Designing an antibody Fv against ribosomal protein uL24

The surface this antibody covers on Lactobacillus large ribosomal subunit protein uL24 is made mostly of strands, edged by loops. It is rich in lysines, with a glutamate and a short hydrophobic stretch among them. Every structure and outcome here comes from computational prediction, and real binding may differ.

Target sequence: MFVKTGDKVKVIAGSEKGKEGTVLSVNVKENRVVVKGVNMIKKATKASASNANGGVVETEGSIHASNVKVIAKAESNKD

Starting design: VH: QITLKESGPTLVKPTQTLTLTCTFSGFSLTTEYTGVSWIRQPPGKALEWLASIEYDDDKEYNPSLKSRLTVTKDTSKNQVVLTMTNMDPVDTATYYCARQRGFTLNYWGQGTLVTVSS VL: DIQMTQSPSSLSTSVGDRVTITCRASQDVDSNVAWYQQKPGKAPKLLIYDASKLHSGVASRFSGSGSGTDFTFTISSLQPEDVATYFCQQSLQAPYTFGQGTKLEIK

Binder residues carry H: for the heavy chain or L: for the light chain, and target residues have no prefix. Numbering runs sequentially along each chain, without an antibody scheme. Each candidate is built from and compared with the incumbent, the best design so far.

What happens with H:R99N/L:Q93L, in CDR-H3 and CDR-L3? Prediction: the candidate scores far below the starting design. Beforehand, H:R99 forms a salt bridge with D79 and L:Q93 grazes E20. The candidate cannot be placed reliably on the target, so the lost charge pair is only a possible cause.

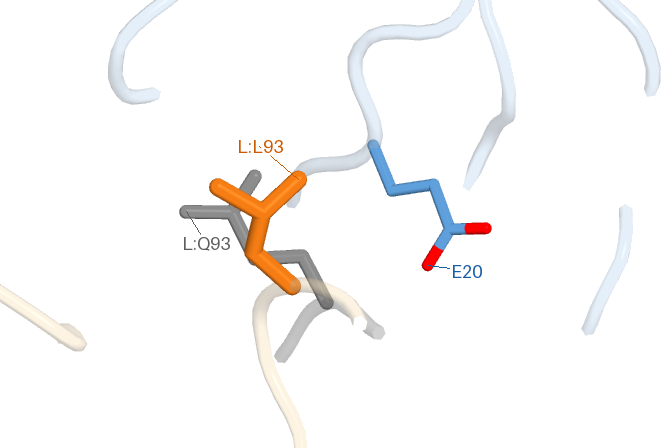
L:Q93L beside E20, with the candidate laid onto the earlier pose, the old side chain in gray, the new in orange and the target in blue. Here and below, any dashes link polar atoms that lie close in one sampled model; the text counts only contacts that most of the models share.

How does H:F103T, in CDR-H3, fare? Prediction: it is expected to reduce affinity. The phenylalanine rests against K8 and I71, which the smaller threonine hardly reaches. H:E54 gains a salt bridge to K69, but hydrogen bonds from H:R101 to S76 and from L:S91 to K8 disappear, suggesting that the ring helps seat the loops in this design.

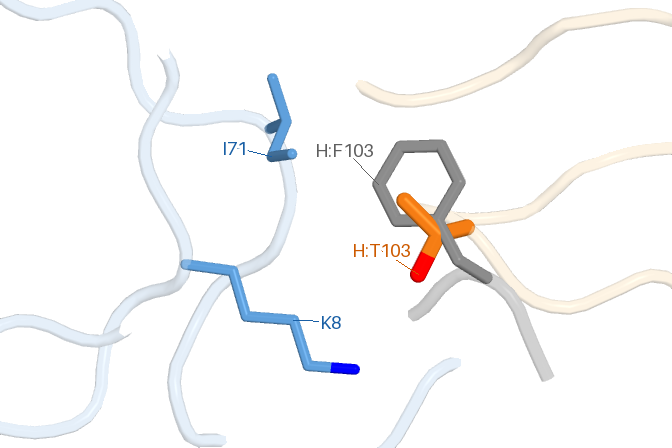
H:F103T beside K8 and I71.

What does L:L92Y do in CDR-L3? Prediction: the candidate scores far below the incumbent. The leucine lies against G21, where the target backbone is exposed. A tyrosine may be too bulky for so close an approach, though there is no dependable structure to confirm it.

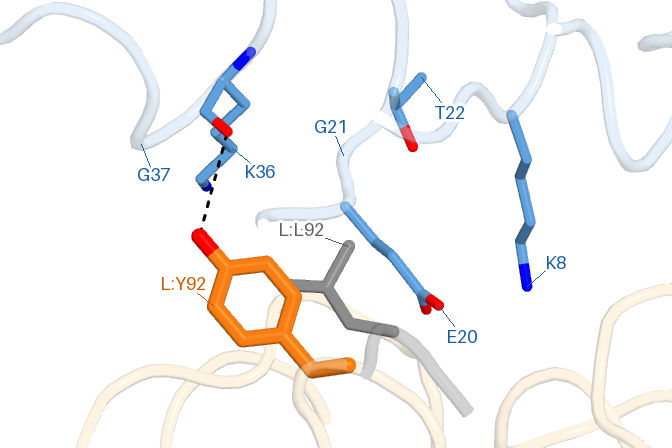
L:L92Y with K8, E20, G21, T22 and K36.

What about H:Y33V/H:N106D, in CDR-H1 and CDR-H3? Prediction: the pair is expected to reduce affinity sharply. H:Y33 covers V70, I71 and K73, while H:N106 only brushes N77. Valine probably cannot span that patch, but the new arrangement is uncertain and the aspartate may share the blame.

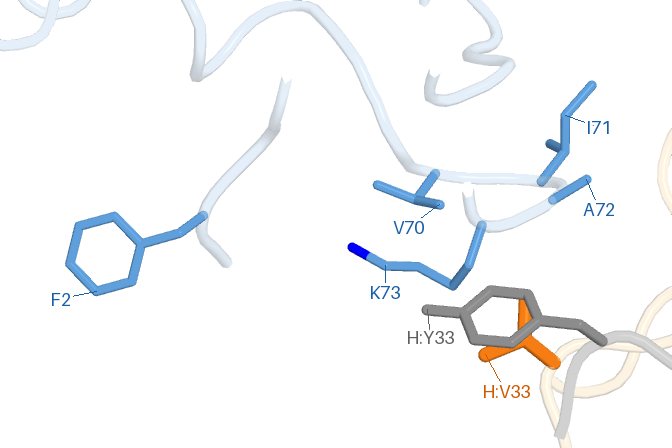
H:Y33V with V70, I71, A72 and K73.

Where does H:R101D/L:S91F, in CDR-H3 and CDR-L3, rank? Prediction: it scores far below the incumbent, with no trustworthy placement. H:R101 leans on S76 and hydrogen bonds to its backbone, and the backbone of L:S91 bonds to K8. Either the charge reversal or crowding by the new ring could be responsible.

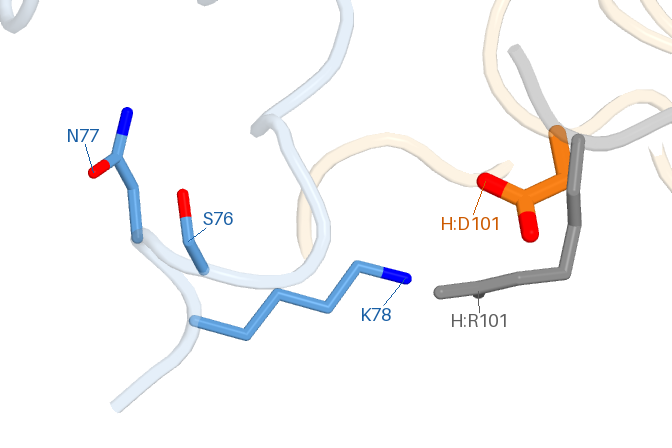
H:R101D with S76, N77 and K78.

What follows from L:Y96R, in CDR-L3? Prediction: it is expected to enhance affinity, and the candidate becomes the incumbent. The tyrosine's hydrogen bond to E20 turns into a salt bridge. Pairing with this acidic residue plausibly outweighs the accompanying loss of packing between H:F103 and K8.

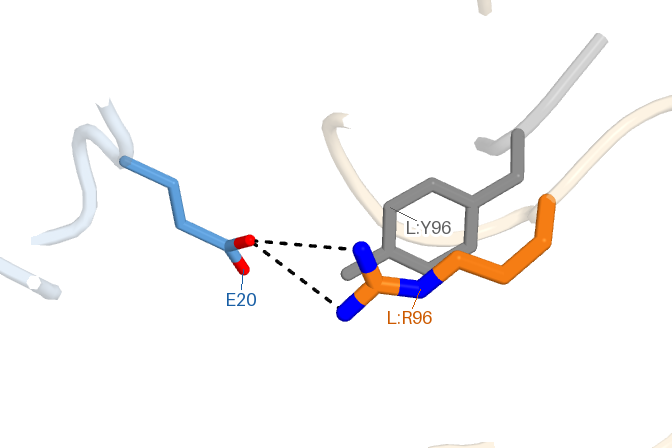
L:Y96R beside E20.

How does H:Y33T/H:D56T/H:R101S, spread over the heavy-chain CDRs, compare? Prediction: it scores far below the incumbent. The replacements remove the ring lying along V70 to K73, the aspartate paired with K69 and the arginine touching S76. No reliable complex emerges, and their separate costs cannot be read from this candidate.

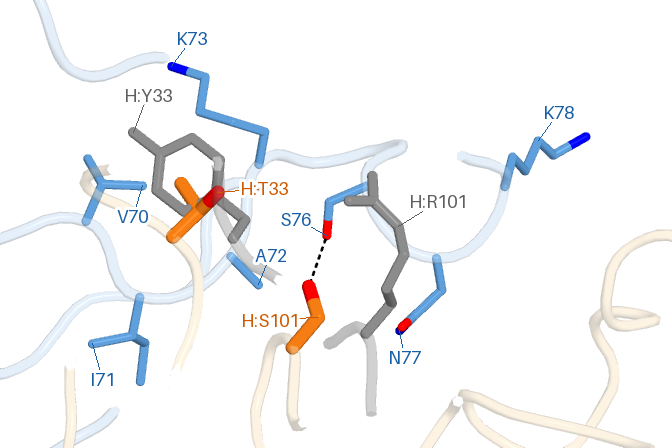
H:Y33T and H:R101S with V70 to K73 and S76 to K78.

What comes of H:E60R/H:F103T/L:N32Y, in CDR-H2, CDR-H3 and CDR-L1? Prediction: this candidate is predicted to bind more tightly, and all three replacements carry forward. H:E60 pairs with K10 but sits near the like charge of E20. Arginine reverses this, bridging to E20 while lying against the positive K10. L:N32 hydrogen bonds to K8, whereas the tyrosine packs against K8 and bonds to T22. At H:103, contact shifts from I71 to K8.

Elsewhere, H:E54 gains a salt bridge to K69, a backbone bond to K8 passes from H:G102 to L:L92, and L:R96 comes near the like charge of K8. Some packing on S76 and K36 is lost. Since H:F103T alone is unfavorable earlier, its partners may offset it or change what fits there.

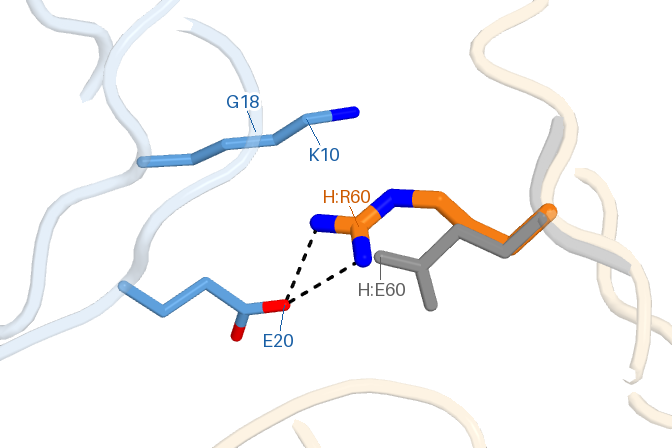
H:E60R with K10, G18 and E20, the old binder laid onto the new pose.

What is the effect of L:H55N/L:R96D, in CDR-L2 and CDR-L3? Prediction: the pair is expected to reduce affinity. L:H55 only skims D79, L:R96 bridges to E20, and neither new residue keeps a steady contact. Losing the bridge is the likelier cause, even though L:Q93 picks up hydrogen bonds to the backbone of G18 and E20.

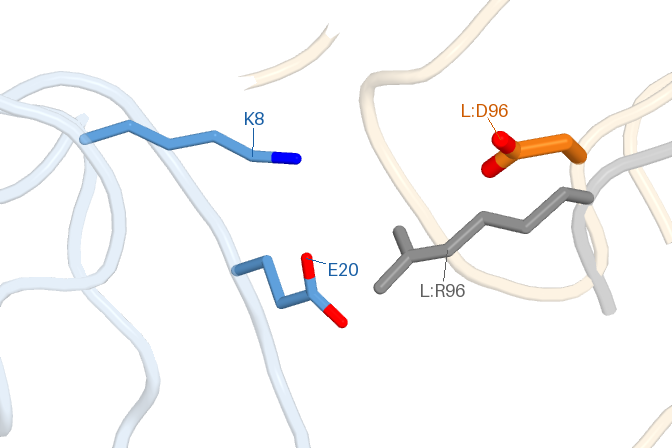
L:R96D with K8 and E20.

How does H:T103L do in CDR-H3? Prediction: it scores below the incumbent. Leucine rests on K8 as threonine does, but the salt bridge from H:E54 to K69 is lost. The larger side chain may shift how the heavy chain sits.

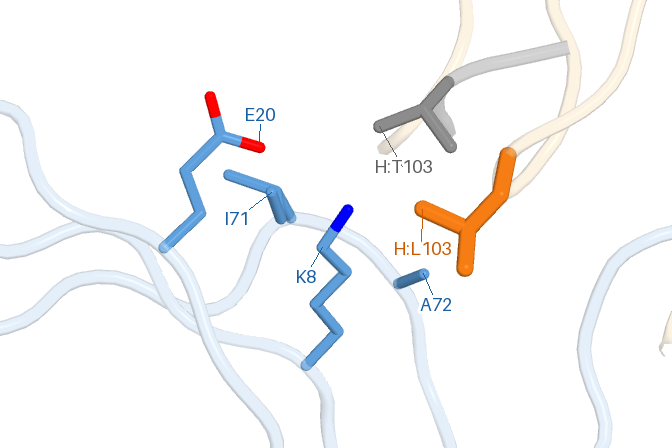
H:T103L with K8, E20, I71 and A72.

And H:T30S/H:R60E/L:Y32S, in CDR-H1, CDR-H2 and CDR-L1? Prediction: this candidate is predicted to bind much more weakly. H:30 has no lasting contact either way. H:E60 pairs with K10 in place of the arginine's bridge to E20, and L:S32 gives up the tyrosine's packing on K8 and bond to T22. K8 gains a salt bridge with L:D50 but loses its contacts with H:T103, L:S91 and L:L92, which suggests that enclosing this lysine matters more than pairing its charge.

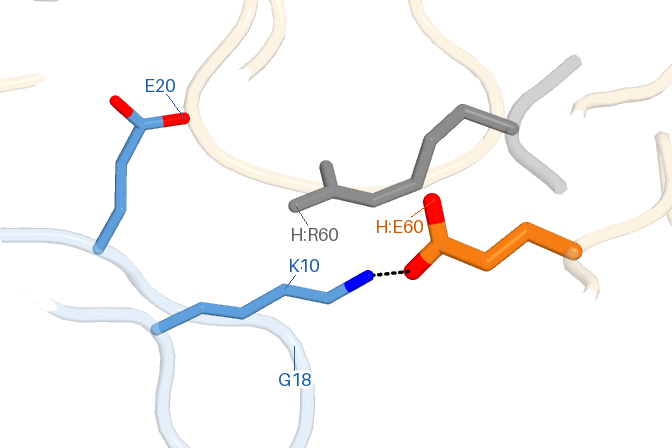
H:R60E with K10, G18 and E20.

What does H:R101S/L:R96Y bring to CDR-H3 and CDR-L3? Prediction: it is expected to enhance affinity, and it becomes the incumbent. By now H:R101 only grazes D79, so a serine with no steady contact gives up little. L:Y96 packs against E20 and hydrogen bonds to it, replacing the salt bridge and removing a positive charge near K8. L:Q93 gains bonds to the backbone of G18 and E20, and the backbone of L:A94 bonds to E20.

Arginine is the better residue at L:96 earlier, so the preference may depend on whether H:R60 already pairs with E20. The serine's share in the gain remains unknown.

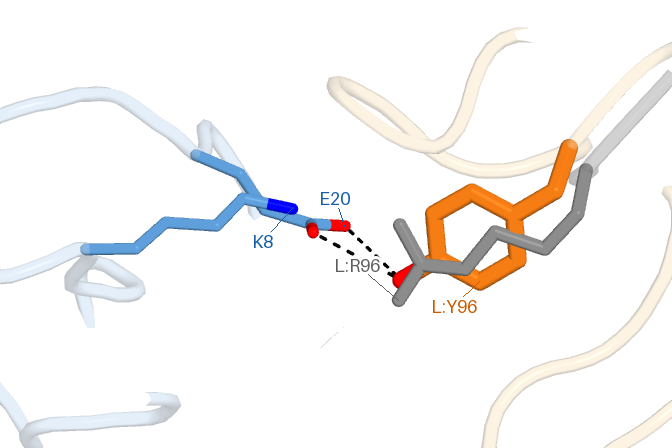
L:R96Y with K8 and E20.

Where does H:T103I, in CDR-H3, stand? Prediction: it scores below the incumbent. Isoleucine keeps the threonine's contact with K8 and adds one with I71, so the contacts do not explain the drop.

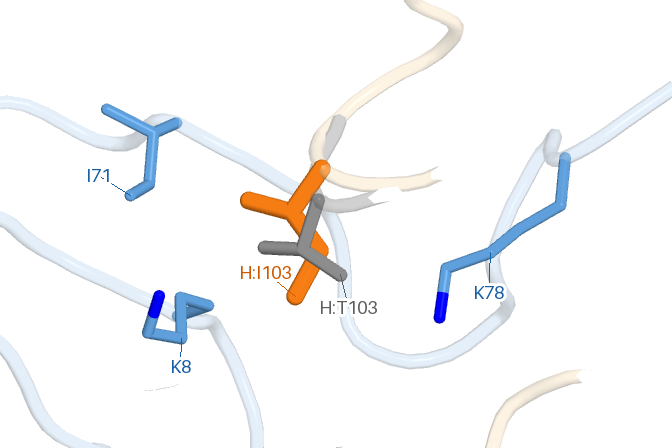
H:T103I with K8, I71 and K78.

What happens with L:D28P/L:D30L/L:D50T, in CDR-L1 and CDR-L2? Prediction: the set is expected to reduce affinity greatly. In the incumbent, L:D28 pairs with K36, L:D30 bonds to T22 and L:D50 has no steady partner. The candidate's position on the target is uncertain. Less negative charge facing the lysines, or a loop distorted by proline, could account for the result.

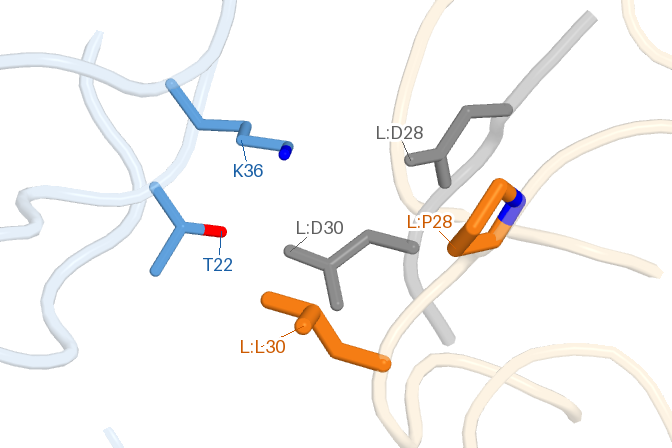
L:D30L and L:D28P with T22 and K36.

How does H:D56Q, in CDR-H2, fare? Prediction: it scores far below the incumbent. H:D56 joins H:E54 and H:D58 in salt bridges to K69. The longer, neutral glutamine probably disrupts this acidic cluster, although no reliable structure shows how.

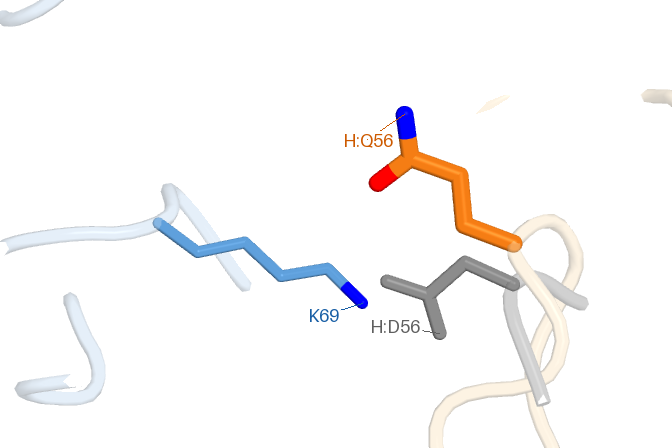
H:D56Q beside K69.

The best design overall is the incumbent established by H:R101S/L:R96Y. It differs from the start by H:E60R/H:R101S/H:F103T/L:N32Y and scores far above it, with moderate confidence in its predicted interface.

Final design: VH: QITLKESGPTLVKPTQTLTLTCTFSGFSLTTEYTGVSWIRQPPGKALEWLASIEYDDDKRYNPSLKSRLTVTKDTSKNQVVLTMTNMDPVDTATYYCARQSGTTLNYWGQGTLVTVSS VL: DIQMTQSPSSLSTSVGDRVTITCRASQDVDSYVAWYQQKPGKAPKLLIYDASKLHSGVASRFSGSGSGTDFTFTISSLQPEDVATYFCQQSLQAPYTFGQGTKLEIK

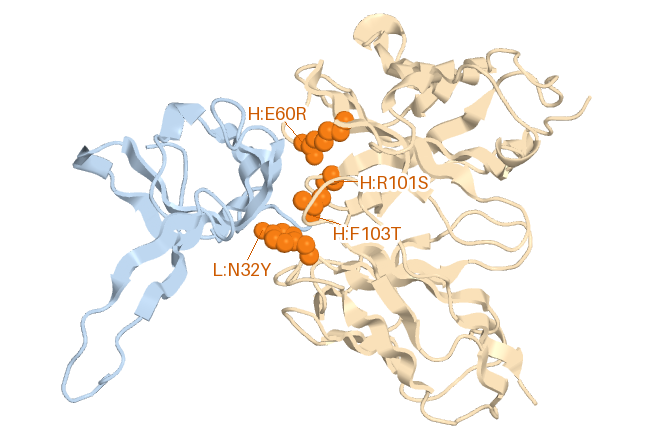
The final complex, with the target in pale blue, the binder in pale orange and the side chains that differ from the start as orange spheres.

The predictions favor a binder that meets the target's lysines with acids: H:E54, H:D56 and H:D58 around K69, H:D58 also at K10, and L:D28 at K36. They favor tyrosine at H:33 over V70, I71 and K73, and tyrosine at L:32 against K8 and T22, although both are only varied alongside other replacements. K8 is further enclosed by H:T103 and the backbone of L:S91 and L:L92. E20 appears best served by a single positive partner, H:R60, with L:Y96 and its loop supplying hydrogen bonds.

The predictions argue against glutamine at H:56, tyrosine at L:92, stripping the light-chain aspartates together, and replacing the threonine at H:103 with leucine or isoleucine. Preferences at H:103 and L:96 seem to depend on their neighbors, so each is worth testing again whenever the surrounding residues change.